# Substitutions in a nanobody against the UPF0235 protein EOO59_01235

The target, UPF0235 protein EOO59_01235 from Cytophagales: MTLHLHAKPNARRNQLLPGPDGRWTVRLAAPPQAGQANAELLAFLAGVFGVPKRDVQLLSGHAAPFKKVEIRGLSDEAGTQLLARYGP

The starting binder, a 120-residue nanobody (VHH): QVQLVESGGGMVQPGGSLRLSCAASGFTFSKSYMSWVRRAPGKGPEWVSTITLDGDDTDYADSVKGRFTISRDNAKNTLYLQMNSLKPEDTALYYCAKEPDNGKPGLEYWGQGTQVTVSS

The predicted pose of the binder on its target:
Amino acid sequence: MTLHLHAKPNARRNQLLPGPDGRWTVRLAAPPQAGQANAELLAFLAGVFGVPKRDVQLLSGHAAPFKKVEIRGLSDEAGTQLLARYGP
Amino acid sequence: QVQLVESGGGMVQPGGSLRLSCAASGFTFSKSYMSWVRRAPGKGPEWVSTITLDGDDTDYADSVKGRFTISRDNAKNTLYLQMNSLKPEDTALYYCAKEPDNGKPGLEYWGQGTQVTVSS
């Protein structure tokens, strides 16, 4: 499963929120520097999807707010059902 | 039981302003982060803005930053969204949403929404 994200660091807590055009907004409780936000993002998504951390991989956007992430060990159907709980 | 009731929507011309309200009940409003989410015709939901407990921190989607202002009145259990410089792209059903108290990600409850239509 592949996610397209807009990451917003320096939040008070982690949140997965719906965004435009099939993109998700992720607020991250981590600073943007030294890969800290990226590490927090991957750990957070592993928890959301119930997969091991090694099965969450940043595919693009290592230094940019718009990111592409792969979630392994999860069918597209199962991932879509999990995400359906995150908005109206 | 949690209830959220949005109001203040309507039709406006481009460049116009509206103020949305959300009456909250059934939970301790002052201890919940609150959000606005919108759904444009034929599109999925889009997060608009979030406000902290005392309103000391706010965040906005890039598409509305500088034009919209989220605020809250904890004494009245009411959430607000001031919308200025409205564009046709802002046409949507606007929902007031409660974030979980337990720190879990996502949105927990939302209302029925109030319609905003921006058309010349």

The site on the target had a basic patch formed by Lys8, Arg12, Arg13 and Arg27, and a largely nonpolar stretch from Leu16 to Pro20. It also took in the helix residues Phe44 and Val48 and the C-terminal segment from Arg85 to Pro88. The starting nanobody met the basic patch mainly with its CDR loops, while its framework lay against target Leu17 to Pro20 and Pro88. Numbering is sequential along each chain and follows no antibody scheme.

All structures and outcomes here came from computational prediction, and none from measurement. Each design was built on, and compared with, the best one so far, called the template.

## Design 1: P105M

Pro105 in the binder's CDR3, which rested against target Tyr86, became methionine. The design scored below the starting sequence. It could not be placed reliably on the target, so there were no contacts to explain the result, although losing proline's ring may have loosened the loop.

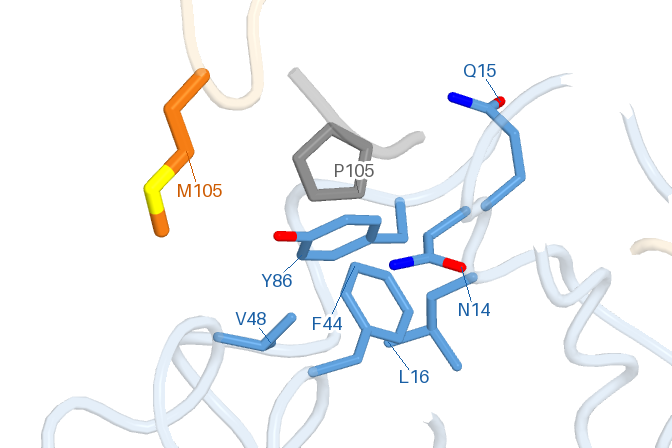
P105M laid onto the template's pose, with the old side chain gray, the new one orange, and target Asn14, Gln15, Leu16, Phe44, Val48 and Tyr86 blue. Throughout, dashed lines are the polar contacts of just the one model drawn; the text counts only contacts that most of the models share.

## Design 2: E99Q

Glutamine replaced CDR3 Glu99, which only grazed target Arg13 and Gln15. This was expected to hurt badly, and no dependable binding mode emerged. Glutamine keeps the shape but removes the charge, so the acid may have been attracting the basic patch even without close contact.

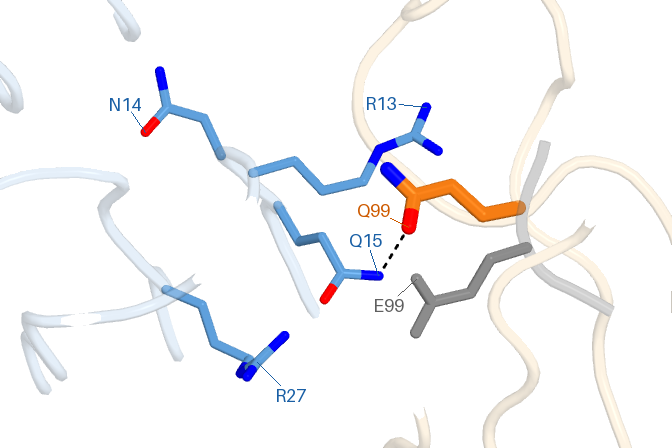
E99Q with target Arg13, Asn14, Gln15 and Arg27.

## Design 3: T52D

Thr52 in CDR2, in marginal contact with target Arg12, was changed to aspartate. The design was predicted to bind more tightly and became the template. Asp52 formed a salt bridge with that arginine, while the backbone of binder Pro100 lost its hydrogen bond to target Arg13. The new charge pair probably outweighed the loss.

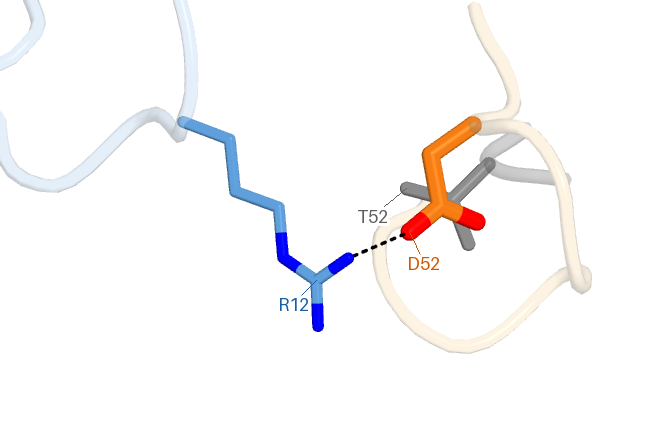
T52D beside target Arg12.

## Design 4: P105M with Asp52 present

In the new template, binder Pro105 sat against target Phe44 and Val48, and it was again replaced by methionine. The design scored about level with the template, and proline was retained.

Met105 touched target Phe44 and Tyr86. Elsewhere, binder Asp62 gained a salt bridge to target Lys8 and binder Leu107 left target Leu17, so gains and losses may have cancelled. As comparison with design 1 showed, a substitution's effect could depend on its background.

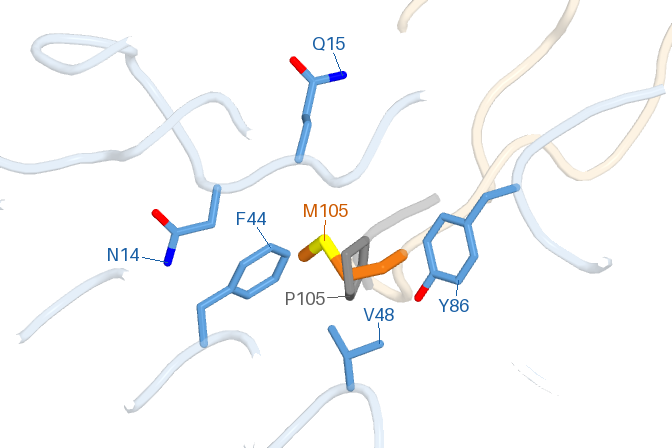
P105M with target Asn14, Gln15, Phe44, Val48 and Tyr86.

## Design 5: Y33W and D59Q

Tyr33 in CDR1, which leaned on target Arg13, became tryptophan. Asp59 in CDR2, salt-bridged to target Lys8 and Arg27, became glutamine. The pair scored far below the template and gave no trustworthy pose. Either extra bulk or lost charge beside the basic patch could have been responsible.

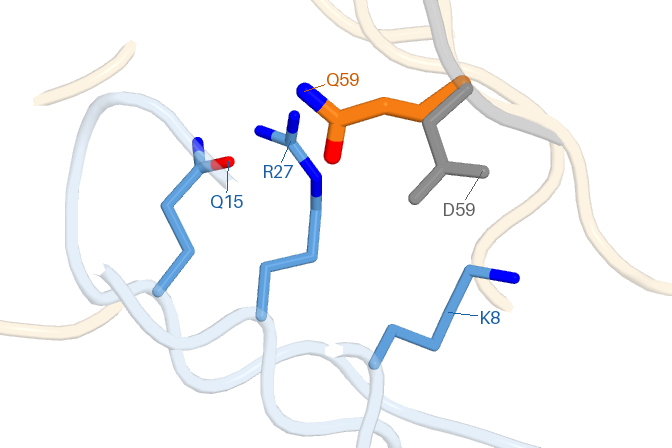
D59Q laid onto the template's pose, with target Lys8, Gln15 and Arg27.

## Design 6: Y33E

Binder Tyr33, lying against target Arg13, was changed to glutamate. This substitution was expected to help, and it joined T52D in the template.

Glu33 formed salt bridges with target Arg12, Arg13 and Arg27, and the surrounding contacts rearranged. Binder Thr50 met target Arg27, while target Arg12 gained packing from binder Leu53 and a salt bridge from binder Glu99. In exchange, binder Asp52 lost its bridge to target Arg12, and binder Asp57 let go of target Arg12 and Arg27. A carboxylate within the arginine cluster likely complemented it better than an aromatic ring had.

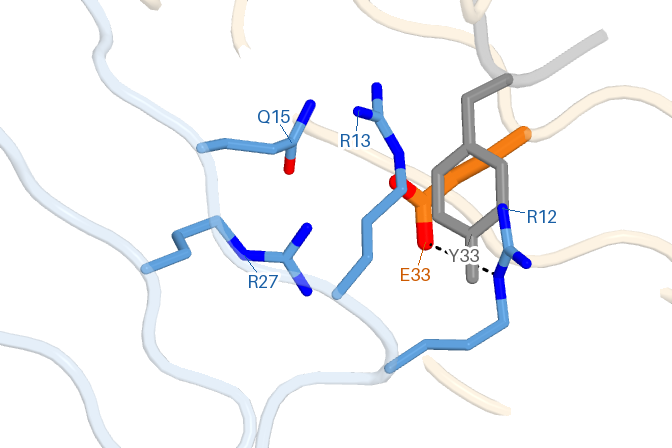
Y33E with target Arg12, Arg13, Gln15 and Arg27.

## Design 7: E99V and Y109V

Two CDR3 residues became valine: Glu99, now salt-bridged to target Arg12 and Arg13, and Tyr109, which covered target Gly87 and Pro88. The design was predicted to bind much more weakly.

Val99 still touched target Arg13 but could not pair with its charge, and Val109 made no lasting contact. Binder Trp110 took up target Gly87 and Pro88, while binder Pro105 lost its backbone hydrogen bond to target Leu16. Both substitutions removed interactions, so neither could be blamed alone.

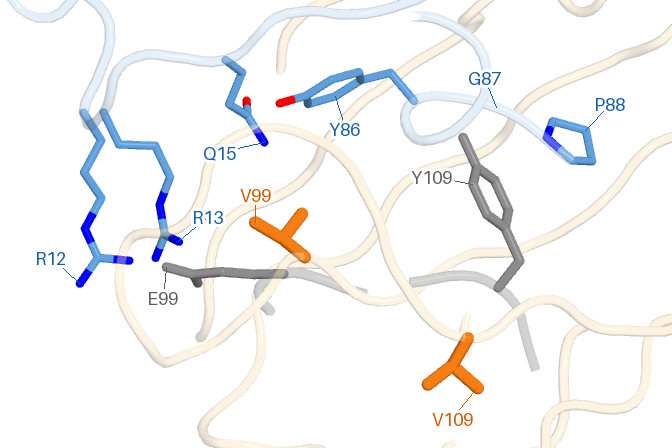
E99V and Y109V with target Arg12, Arg13, Gln15, Tyr86, Gly87 and Pro88.

## Design 8: L53G

Glycine replaced CDR2 Leu53, whose side chain lay along target Arg12. The result scored far below the template. Gly53 had no stable partner, and the effects reached CDR3, where Pro105 lost its hydrogen bond to target Leu16 and Tyr109 left target Gly87. Leucine may have held the arginine in place for the nearby acids, and glycine may also have made CDR2 too flexible.

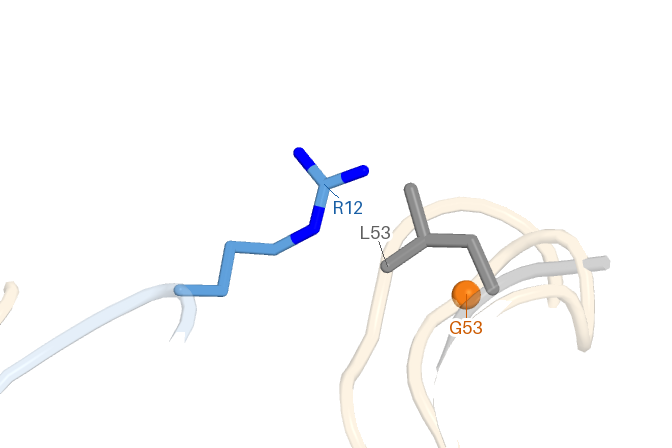
L53G beside target Arg12.

## Design 9: L107H

Leu107 in CDR3 made a hydrophobic contact with target Leu17 and was changed to histidine. Much weaker binding was predicted. With no reliable complex to inspect, the reason remained uncertain, but a polar ring would plausibly be a poor partner for the target's leucine.

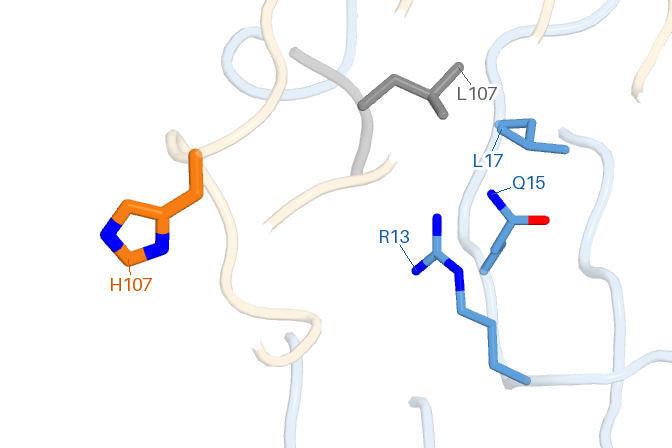
L107H laid onto the template's pose, with target Arg13, Gln15 and Leu17.

## Design 10: G106Q

Gly106 in CDR3, which brushed target Arg13, Gln15, Leu16 and Tyr86, became glutamine. The substitution was expected to hurt. Gln106 did settle against target Tyr86, so the contacts did not account for the outcome. The loop may have preferred glycine's small size or backbone freedom.

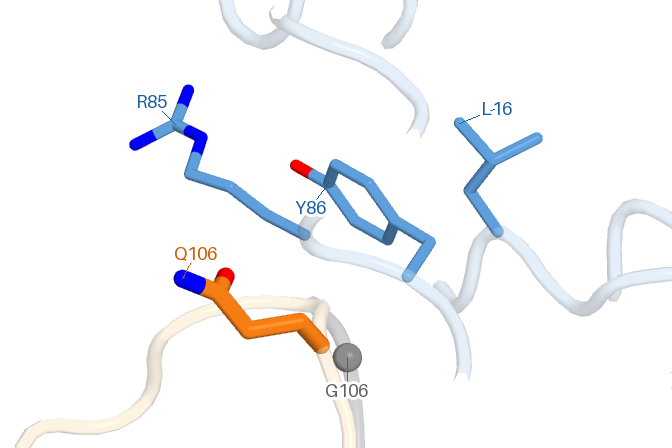
G106Q with target Leu16, Arg85 and Tyr86.

## Design 11: L53Q and Y109V

Binder Leu53, against target Arg12, became glutamine, and binder Tyr109, against target Gly87 and Pro88, became valine. Together they were expected to hurt considerably.

Gln53 hardly reached the arginine, and Val109 held no consistent contact. Binder Trp110 again picked up target Gly87 and Pro88, but framework Val37 lost the latter. Reduced packing at both substituted positions was a likely cause, though their shares could not be separated.

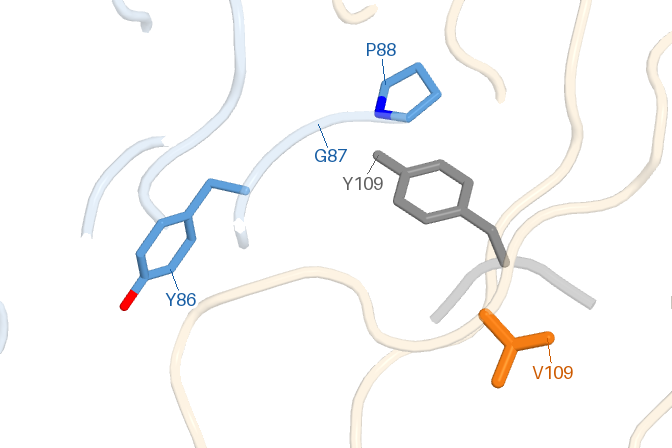
Y109V with target Tyr86, Gly87 and Pro88.

## Design 12: E99W

Tryptophan took the place of binder Glu99, the salt-bridge partner of target Arg12 and Arg13. This design scored below the template. Trp99 lay against target Gln15 and Leu17 instead, and target Arg12 regained its bridge to binder Asp52 while losing binder Leu53. The new interactions seemed to repay only part of the cost of removing the acid.

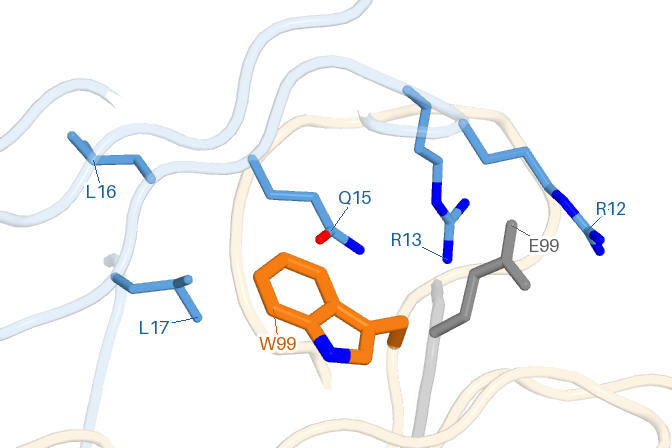
E99W with target Arg12, Arg13, Gln15, Leu16 and Leu17.

## Design 13: Y109K

Binder Tyr109, resting on target Gly87 and Pro88, was changed to lysine. The design was predicted to bind far more weakly.

Lys109 found no steady partner. Framework Val37, Arg39 and Tyr95 all lost their hold on target Pro88, although binder Trp110 gained contact with it. This suggested that the aromatic ring helped seat the target's C-terminus against the framework.

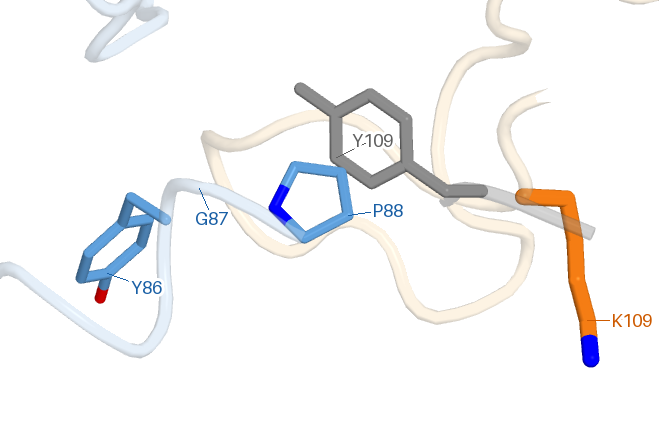
Y109K with target Tyr86, Gly87 and Pro88.

## Design 14: E99Q and P105I

Binder Glu99, paired with target Arg12 and Arg13, became glutamine. Isoleucine replaced binder Pro105, which touched target Phe44, Val48 and Tyr86 and shared a backbone hydrogen bond with target Leu16. The combination scored far below the template.

The nanobody shifted, leaving Gln99 in faint contact with target Gln15 and Leu17, and Ile105 against target Arg85 and Tyr86. The lost charge was a reasonable suspect given design 2, but the isoleucine could also have contributed.

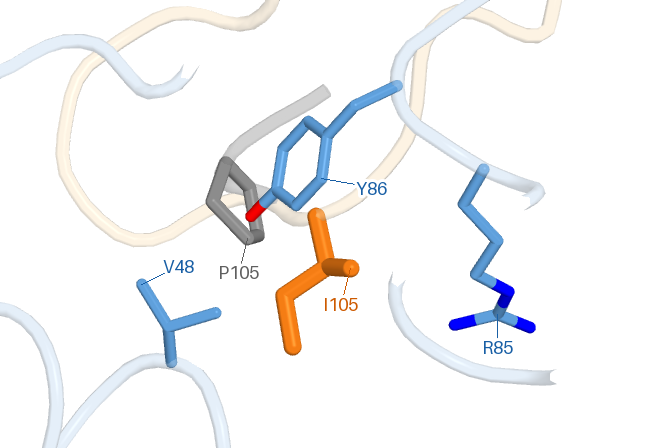
P105I with target Val48, Arg85 and Tyr86, the old binder laid onto the new pose.

## Design 15: E33D and Y109F

Binder Glu33, bridged to target Arg12, Arg13 and Arg27, was shortened to aspartate. Binder Tyr109, on target Gly87 and Pro88, became phenylalanine. Predicted binding was much weaker than for the template.

Phe109 kept the ring's contacts, whereas Asp33 made no persistent ones, and target Arg12 also lost binder Leu53 and Glu99. The contacts pointed to aspartate being too short to reach the arginines, though neither substitution was tested alone.

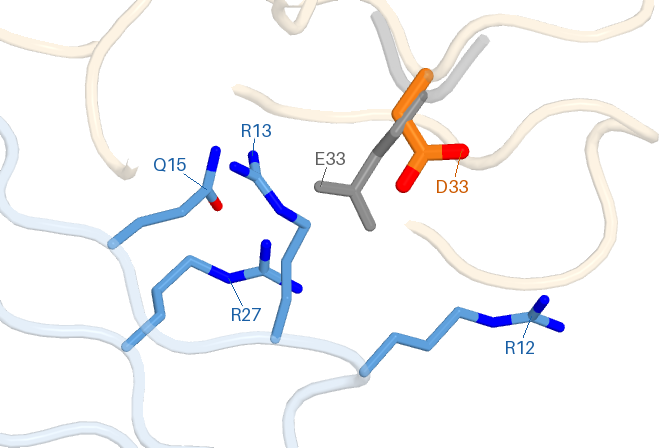
E33D with target Arg12, Arg13, Gln15 and Arg27.

## Design 16: P105L

Leucine replaced binder Pro105, which nestled against target Phe44, Val48 and Tyr86 with its backbone hydrogen-bonded to target Leu16. This was expected to hurt severely, and the modelled placement was too uncertain to interpret. Since leucine is also nonpolar, proline's value probably lay in its compact shape or its restraint of the loop.

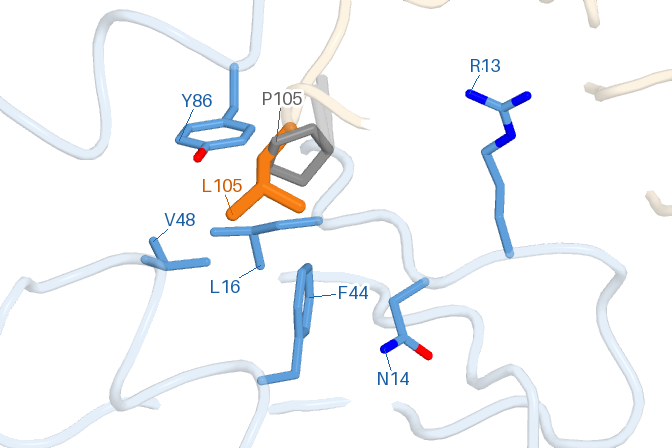
P105L laid onto the template's pose, with target Arg13, Asn14, Leu16, Phe44, Val48 and Tyr86.

## Design 17: D56G and K104D

Asp56 in CDR2, which had no stable target contact in this template, became glycine. Lys104 in CDR3, whose backbone hydrogen-bonded to target Arg13, became aspartate. The design scored above the template, and both substitutions were kept.

Asp104 preserved the backbone bond and added a salt bridge to target Arg85, while Gly56 remained unengaged. Reversing a positive charge near target arginines was the likelier explanation, but an effect of glycine on CDR2 could not be excluded.

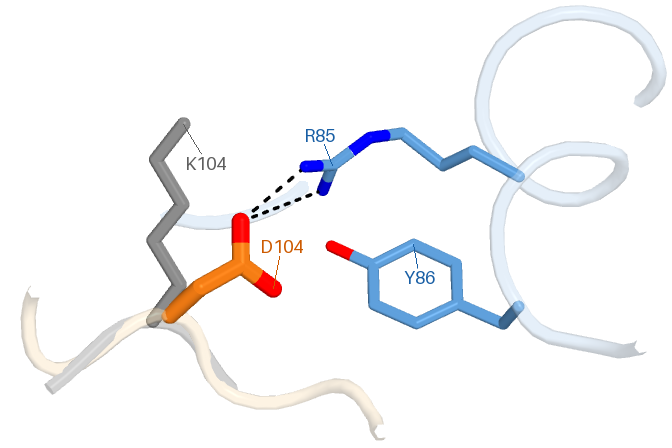
K104D with target Arg85 and Tyr86.

## The final design: Y33E, T52D, D56G and K104D

Design 17 was the best of the series: QVQLVESGGGMVQPGGSLRLSCAASGFTFSKSEMSWVRRAPGKGPEWVSTIDLDGGDTDYADSVKGRFTISRDNAKNTLYLQMNSLKPEDTALYYCAKEPDNGDPGLEYWGQGTQVTVSS

It scored far above the starting nanobody, and its interface was predicted with confidence.

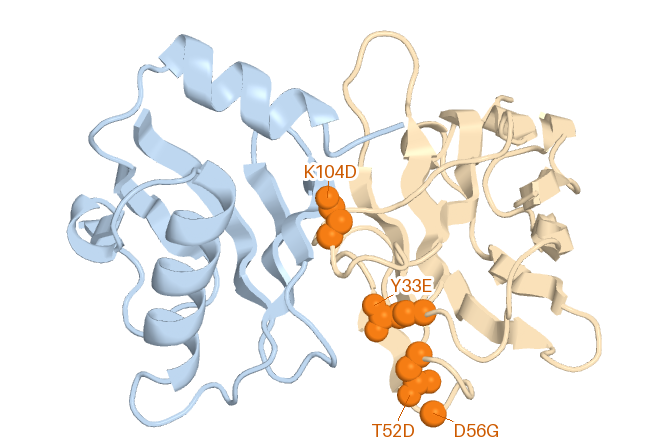
The whole final complex, with the target pale blue, the binder pale orange and the side chains that differ from the start as orange spheres.

## What this target wants from a binder

The predictions favored acids that could reach the target's basic residues. Binder Glu33 engaged target Arg12, Arg13 and Arg27, supported by binder Glu99 on target Arg12 and Arg13. Binder Asp59 paired with target Lys8 and Arg27, and binder Asp104 with target Arg85. Binder Asp52 helped when introduced, but its salt bridge was absent from the final model, so its remaining value was unclear.

Around those charges, the models favored nonpolar packing: binder Leu53 on target Arg12, binder Leu107 on target Leu17, and an aromatic ring at binder position 109 over target Gly87 and Pro88. No replacement improved on binder Pro105 or Gly106. The framework carried contacts too, with Pro45, Glu46 and Trp47 along target Leu17 to Pro20, and Val37, Arg39 and Tyr95 around target Pro88, although these positions were never varied.

The predictions argued against removing the acid at binder position 99, stripping the side chain from 53, placing polar or basic residues at 107 or 109, and adding bulk at 105 or 106. Shortening Glu33 also looked unfavorable, though that evidence came from a paired substitution.